Student: The target is the UPF0125 protein DEO98_04195 from Legionellales, possibly just one domain of it: MHFVCALRNSMVKIEIAYVAQNQAYFYQILELPVNTTVEQALELSDIYCNFPETKTLTVGIFAKAVSRTQLLVTGDRIELYRPLTLNPKDRRKLLSKSSKKA

The starting binder is this nanobody: QVQLQESGGGLVQAGGSLRLSCAASGNTSSINLMGWYRQAPGKEREFVAGIFRSGSTVYADSVKGRFTISRDNAKNTVYLQMNSLKPEDTAVYYCAVATRRSGGTPILELYWGQGTQVTVSS

Here is the predicted structure of the unmutated complex.
């Protein structure tokens, strides 16, 4: 039986979001082992298959750039930013599409 | 679906070493993460170490620097080299694999081995 409460203490639940240049939207929820990094989550997700350009983009959590080696906690939302098209105006637009802000 | 065979547990003195093995068989093409959990008597099962399909590794803080996870892709086998063992490492060690579920909710599904006892005496 693998559904005992003890197993849930070994996992984190996170989100991944990305808006491509053509406005396509990627969104995925993952449950991962504790101490999983941002890069490990991205590798397990479908994002690199669907949007290979994201392999080299800046990543952030809650609109702050983070290292791809940063450890995840439940509630984190990983966001990927295109560097040349992400001026302050475009950044505000991206943040208002993902749910906030919150 | 996926069957796991653990080996390598036993009794060892503090400061000693053990090497655990876990061979996966069955539908192994969907395995994205292989690793180890442990459970001491009266405690919750806790994460120890994992190795992703990419080869990158993840460790619990309590074992980092002492334990090393590695993988033989040709044999679908994961190994846990445990050095500088402490009495606190005494537990049943479970091999675990995570497979990708298809569909809209990409939650990894865990499969477990039967466990192998590791006992570290002082």
């Amino acid at each position: 039986m693998h559904f005992v409460c003890a197993l849930r203490n070994s996992m984190v639940k996170i989100e991944i979001a990305y808006v491509a240049q053509n406005q396509a939207y990627f969104y995925q929820i993952l449950e991962l082992p504790v101490n999983t990094t941002v890069e490990q989550a991205l590798e397990l997700s479908d994002i690199y298959c669907n949007f290979p350009e994201t392999k080299t983009l800046t990543v952030g959590i809650f609109a702050k750039a983070v290292s791809r080696t940063q450890l995840l906690v439940t509630g984190d939302r990983i966001e990927l930013y295109r560097p040349l098209t992400l001026n302050p105006k475009d950044r505000r637009k991206l943040l208002s599409k993902s749910s906030k802000k919150a | 679906q996926v069957q796991l065979q653990e080996s390598g547990g036993g009794l060892v003195q503090a400061g000693g070493s053990l090497r655990l093995s876990c061979a996966a068989s069955g539908n192994t093409s969907s395995i994205n993460l292989m690793g180890w959990y442990r459970q001491a008597p009266g405690k919750e099962r806790e994460f120890v170490a994992g190795i992703f399909r990419s080869g990158s590794t993840v460790y619990a803080d309590s074992v980092k620097g002492r334990f090393t996870i590695s993988r033989d892709n040709a044999k679908n086998t994961v190994y846990l080299q445990m050095n500088s063992l402490k009495p606190e490492d005494t537990a049943v060690y479970y091999c675990a694999v995570a497979t990708r579920r298809s569909g809209g909710t990409p939650i990894l599904e865990l499969y477990w081995g039967q466990g192998t006892q590791v006992t570290v005496s002082s």

How does it sit on the target?

Tutor: It has no reliably predicted placement. All the structures and binding effects we discuss come from computation rather than measurement. Numbering runs sequentially along each chain, with no antibody scheme. Each round mutates the template, meaning the best design so far, and is compared with it.

Student: Should I prioritize S56K, in the binder's CDR2, when choosing which binders to make?

Tutor: No, predicted binding falls. A small hydroxyl side chain gives way to a long, positive one, but neither version docks convincingly, so no contact explains the loss.

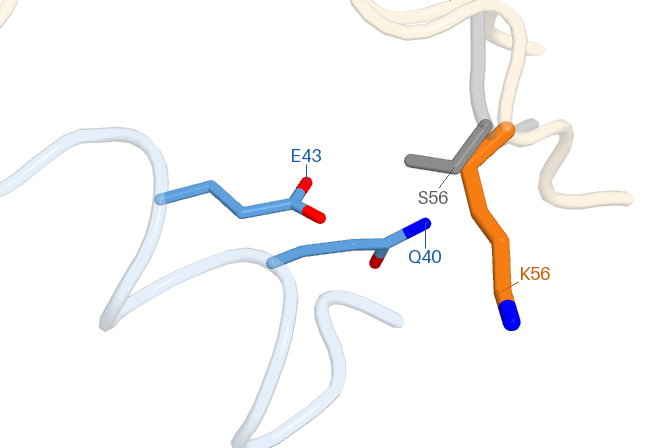
S56K is shown near target Q40 and E43, with the old side chain gray, the new one orange and target residues blue. Each close-up shows one of several predicted models, with close polar atoms joined by dashes; only those that persist from model to model count as bonds in the text.

Student: Does R100L with I107Y, both in CDR3, improve recognition of the target?

Tutor: No, modelled recognition worsens. The pair removes a positive charge and adds an aromatic ring. The placement stays uncertain, and I can't separate their effects.

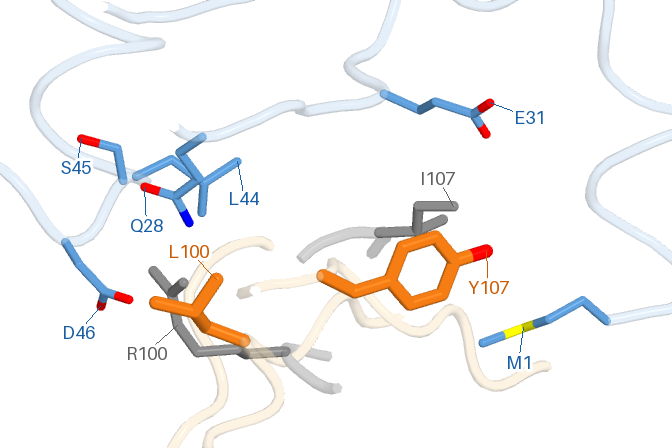
R100L and I107Y are shown with target residues including Q28, E31, L44 and D46.

Student: I'm deciding whether to order the F52H variant. Does it bind better or worse than the template?

Tutor: Worse, by prediction. This CDR2 ring becomes smaller and more polar. Losing hydrophobic surface might matter, but there is no dependable pose to check that against.

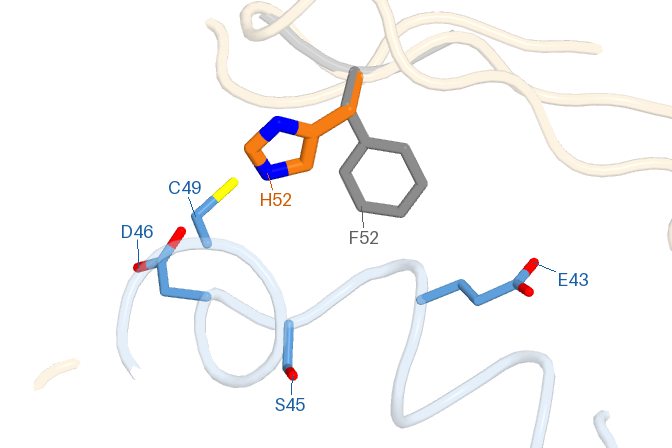
F52H is shown near target E43, S45, D46 and C49, with the old binder laid onto the new pose.

Student: What happens to affinity when L33T goes into CDR1?

Tutor: Computed affinity falls. Threonine is shorter and more polar than leucine, though with the docking unresolved the cause remains open.

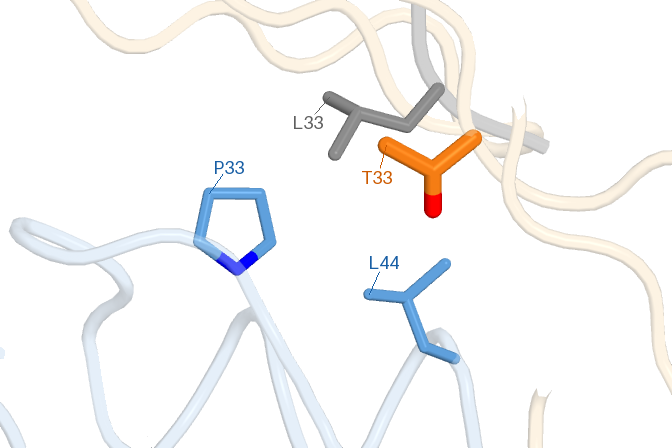
L33T is shown beside target P33 and L44.

Student: Does the variant with V58M and Y111L bind more tightly than the template?

Tutor: No, binding is predicted to be weaker. CDR2 gains a longer, flexible side chain and CDR3 loses a ring, with no trustworthy contacts to implicate either.

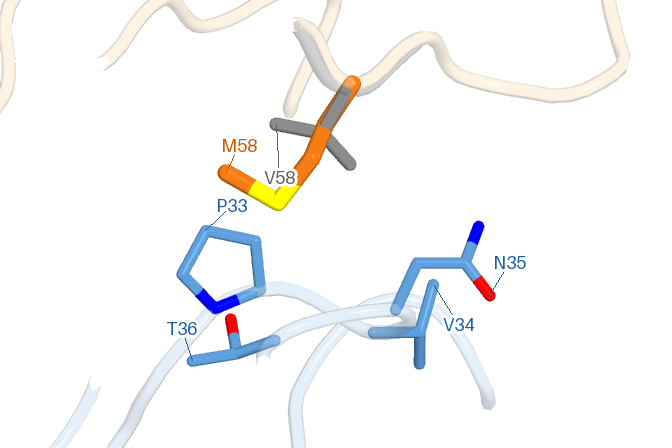
V58M is shown near target P33, V34, N35 and T36, with the old binder laid onto the new pose.

Student: Suppose S54Y were present. Would this be a poorer binder?

Tutor: Yes, it is expected to be poorer. The bulky ring in CDR2 brings no settled binding mode, so I can't say what it meets.

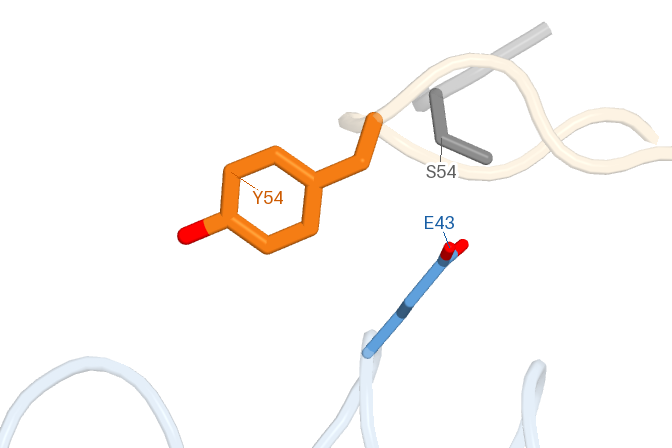
S54Y is shown near target E43.

Student: Should I prioritize F52Y together with R100W?

Tutor: No, predicted binding drops. CDR2 gains a hydroxyl and CDR3 exchanges a charge for a large ring, yet the placement is still unclear. The starting design remains the template.

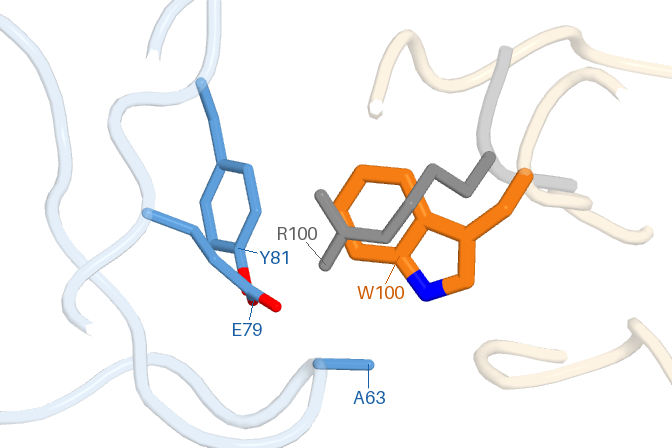
R100W is shown near target A63, E79 and Y81, with the old binder laid onto the new pose.

Student: Does L108N, in CDR3, improve recognition?

Tutor: Yes, predicted recognition improves greatly, and this becomes the template. A credible pose now appears, in which binder N108 lightly brushes target L30, E31 and L44. Such faint contacts hardly explain so large a gain. Perhaps the polar amide suits the edge of the target's strand better than leucine, or lets the loop take a more suitable shape.

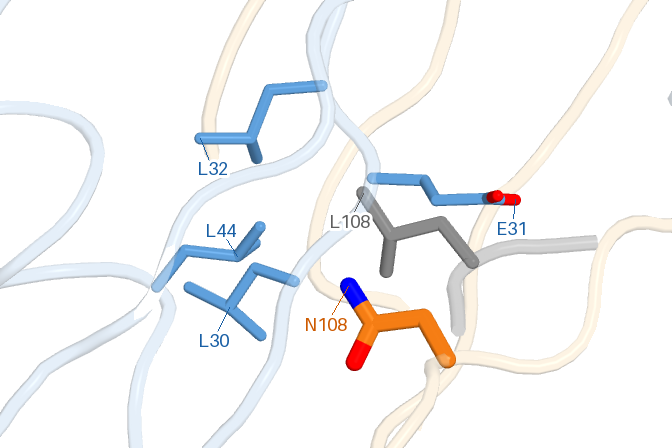
L108N is shown with target L30, E31, L32 and L44.

Student: If I order L33W with F52Y, should I expect better or worse binding?

Tutor: Far worse, in the prediction. In the template, binder L33 rests against target P33, and binder F52 against target T36, Q40 and L44. With both enlarged, the pose is no longer reliable. Crowding is plausible, but either mutation could be responsible.

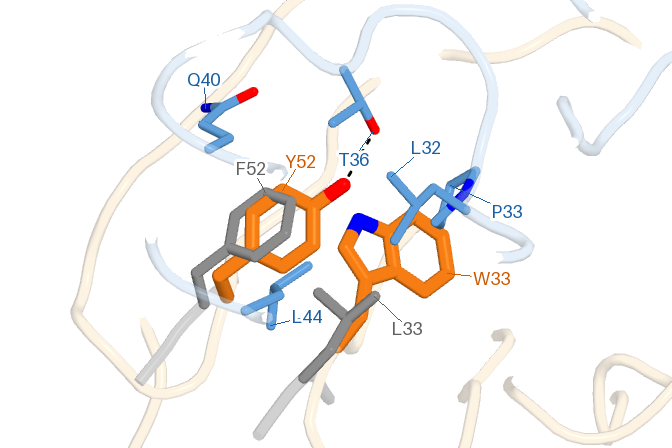
F52Y and L33W are shown with target L32, P33, T36, Q40 and L44.

Student: What happens to affinity with P106G in CDR3?

Tutor: Predicted affinity holds about steady. The proline only skims target Q28, I29 and L30, and glycine still grazes Q28 and I29. Binder I107 stops packing against target I29, apparently at little cost. The template keeps its proline.

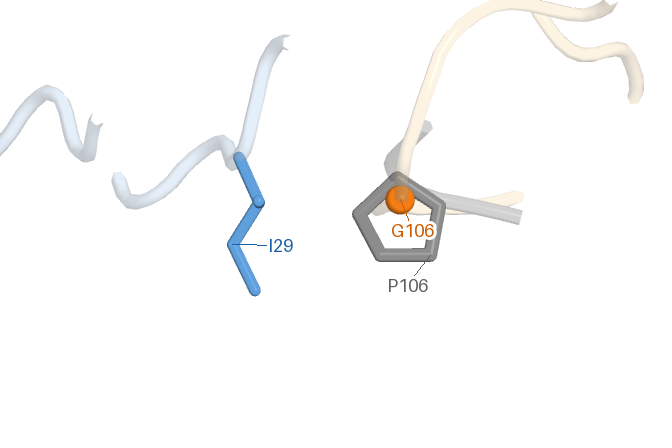
P106G is shown beside target I29.

Student: Does the variant with L33I and I107R bind more tightly?

Tutor: Yes, it is modelled to bind more tightly, and both mutations carry forward. Binder position 33 shifts its packing from target P33 to L44. At binder position 107, isoleucine lay against target I29 and E31, whereas arginine only grazes I29. Meanwhile the binder's framework gains packing, Y37 against target S10 and F47 against target V34. The whole binder may be seated better, but neither mutation can take the credit alone.

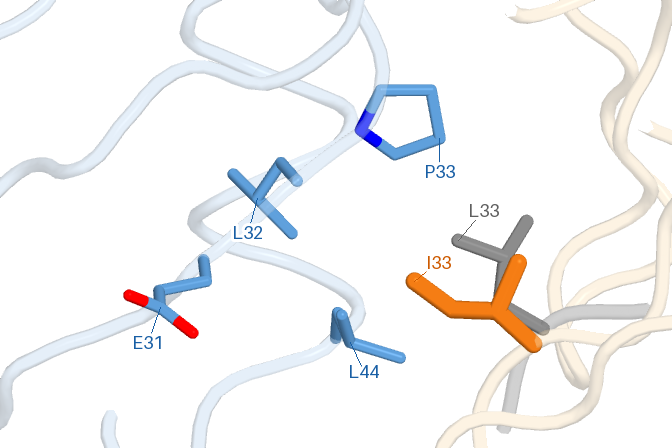
L33I is shown with target E31, L32, P33 and L44.

Student: Suppose R53H and R100F were present. Would this be a poorer binder?

Tutor: Yes, a much poorer one by prediction. Binder R53, in CDR2, hydrogen-bonds to the backbone of target L44, while histidine makes no lasting contact. Binder R100 forms a salt bridge with target D46, while phenylalanine lies against target L30 and L44. Binder N108 does gain a hydrogen bond to the backbone of target E31, but the gains seem not to repay the lost arginine interactions.

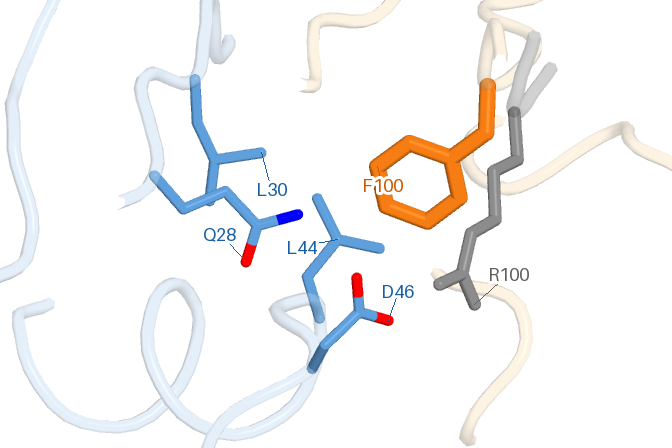
R100F is shown with target Q28, L30, L44 and D46.

Student: Should I prioritize P106G on the current template?

Tutor: There's no particular reason to, as predicted binding is essentially unchanged. Here the proline packs against target Q28, and glycine has no persistent contact. That packing seems to contribute little. The template stays as it is.

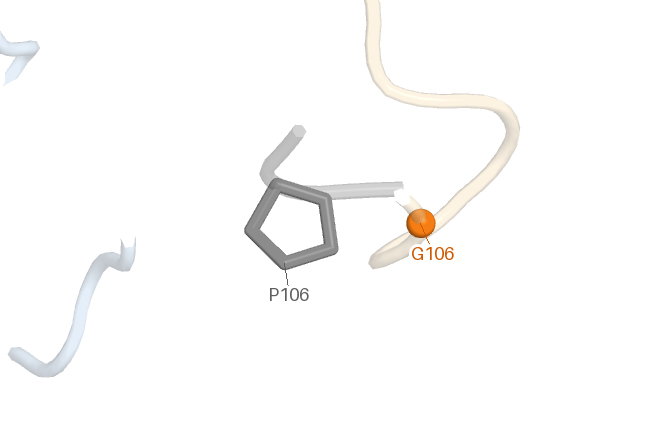
P106G is shown with the old binder laid onto the new pose and no target residue close enough to draw.

Student: Does S56N with R100K improve recognition?

Tutor: No, computed recognition worsens sharply. The template has a hydrogen bond from binder S56 to target Q40, as well as the salt bridge from binder R100 to target D46, and the variant has no dependable pose. Lysine keeps the charge but lacks arginine's broad hydrogen-bonding tip, and asparagine is bulkier than serine. Either difference could matter.

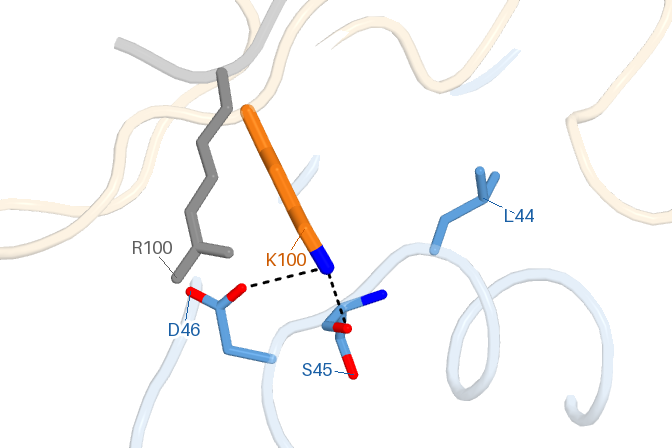
R100K is shown near target L44, S45 and D46.

Student: I'm weighing an order for F52W with T57D, both in CDR2. Better or worse than the template?

Tutor: Predicted binding is much worse. Binder F52 nestles against target T36, Q40 and L44, and the backbone of binder T57 hydrogen-bonds to Q40. The variant loses its defined placement. Tryptophan may be too large, or aspartate may bring an unwelcome charge toward a helix that already carries acidic residues.

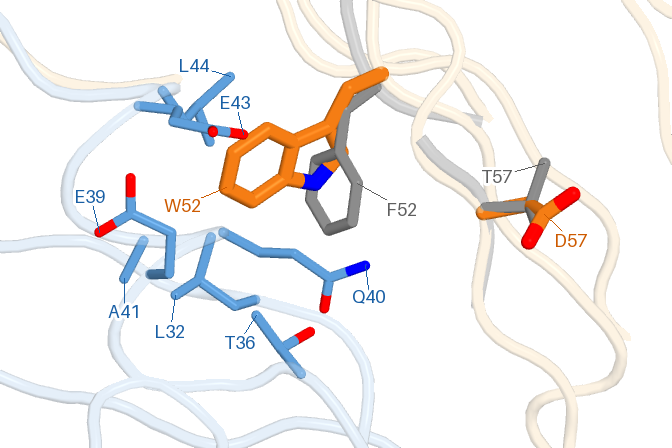
F52W and T57D are shown near target T36, E39, Q40, E43 and L44, with the variant laid onto the earlier design's pose.

Student: What happens to affinity when T57L and V58F are introduced?

Tutor: Modelled affinity falls steeply. Beside binder T57 and its backbone bond to target Q40, binder V58 fits against target P33 and N35. With both replaced, the docking becomes uncertain. A backbone bond needs no particular side chain, but swapping these compact, branched residues for larger ones could push the backbone out of position.

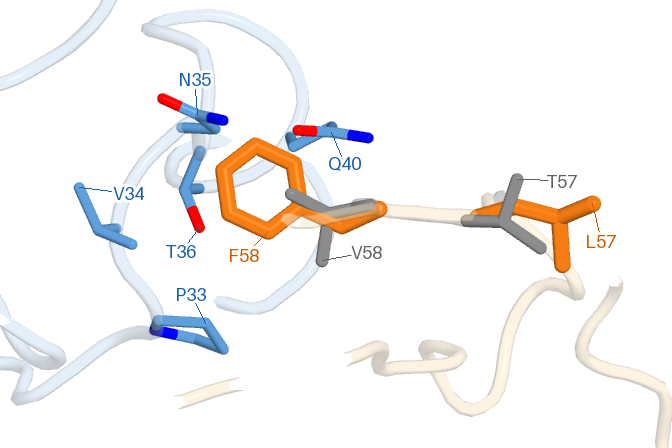
V58F and T57L are shown near target P33, V34, N35, T36 and Q40, with the variant laid onto the earlier design's pose.

Student: Does F52L on its own bind more tightly?

Tutor: No, predicted binding is weaker. Where phenylalanine spans target T36, Q40 and L44, leucine reaches only Q40. Its neighbors adjust: binder S56 packs against target Q40 and hydrogen-bonds to E43, and binder V58 meets target T36. However, binder Y37 loses target M11, and binder F47 loses its packing and backbone hydrogen bond with target S10. I infer that the flat, nonpolar ring fills this spot and helps seat the framework, which also fits the earlier setback with histidine.

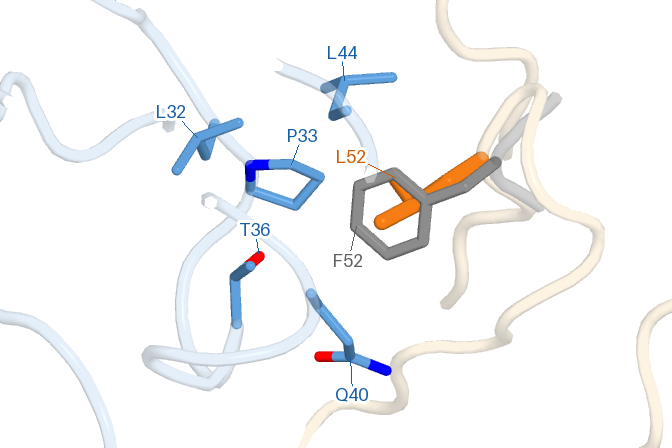
F52L is shown with target L32, P33, T36, Q40 and L44.

Student: Suppose L110Y were present in CDR3. Would this be a poorer binder?

Tutor: No, it is predicted to be a better one, and it becomes the template. Leucine only just reaches target L7. Tyrosine packs against target M11 and E31 and hydrogen-bonds to the E31 backbone, so its ring and hydroxyl both appear useful. Binder Y37 gives up target L7, but the backbone of binder R45 gains a hydrogen bond to target S10, binder R100 packs against target D46, and binder T105 against target Y27.

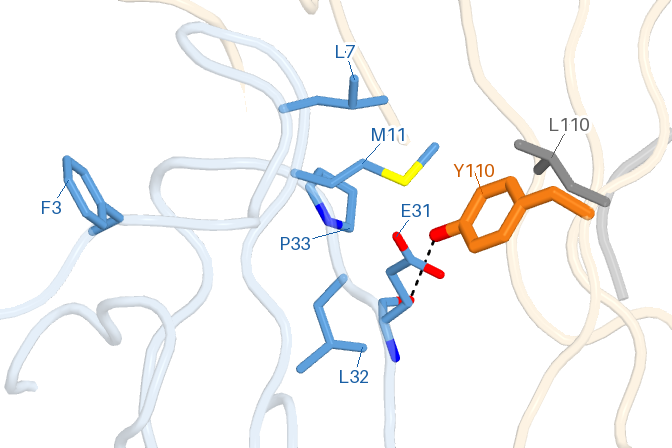
L110Y is shown with target F3, L7, M11, E31, L32 and P33.

Student: Should I prioritize N32Y, in CDR1, together with Y110L?

Tutor: No, predicted binding falls heavily. Binder N32 sits against target L44, binder Y110 has the contacts just described, and the variant has no reliable pose. Restoring leucine presumably gives back the previous gain, but the earlier template docked with leucine there. That points to N32Y for the lost pose, perhaps because the ring crowds the target's helix.

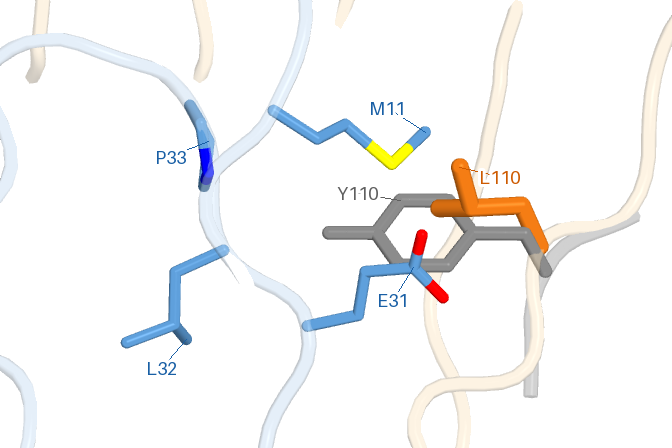
Y110L is shown near target M11, E31, L32 and P33, with the variant laid onto the earlier design's pose.

Student: Which design is best overall?

Tutor: The one carrying L33I, I107R, L108N and L110Y. It has a confidently modelled interface and is predicted to bind far better than the start.

Its sequence is: QVQLQESGGGLVQAGGSLRLSCAASGNTSSINIMGWYRQAPGKEREFVAGIFRSGSTVYADSVKGRFTISRDNAKNTVYLQMNSLKPEDTAVYYCAVATRRSGGTPRNEYYWGQGTQVTVSS

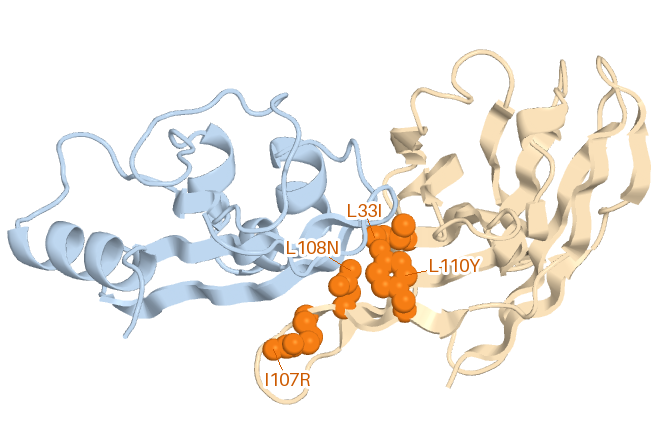
The whole final complex is shown with the target pale blue, the binder pale orange and the side chains that differ from the start as orange spheres.

Student: So what does this target want from a binder?

Tutor: The predictions favor a CDR3 that lies along the target's strand from Y27 to E31. Binder P106 pairs its backbone with that of target I29, while binder N108 and Y110 hydrogen-bond to the backbone of target E31. The clearest preferences are a small amide at 108 and a hydroxyl-bearing ring at 110. The proline side chain at 106 seems dispensable, and binder R107 is of uncertain value, since it packs against target I29 but lies near the like charge of target K13.

On the helical side, they favor modest side chains at binder 32 and 33 against target L44, phenylalanine at 52 against target T36 and Q40, and compact residues at 57 and 58. Arginine at binder 100 pairs with target D46, though every replacement there comes with a second mutation. The framework contributes too: binder Y37, F47 and W112 offer aromatic packing across target S10, M11, P33 and V34, and binder D61 hydrogen-bonds to target N35, as does the backbone of Y59 in CDR2.

They argue against replacing F52, giving up R100, or adding bulk at binder 32, 33, 57 and 58, bearing in mind that much of this caution rests on paired mutations.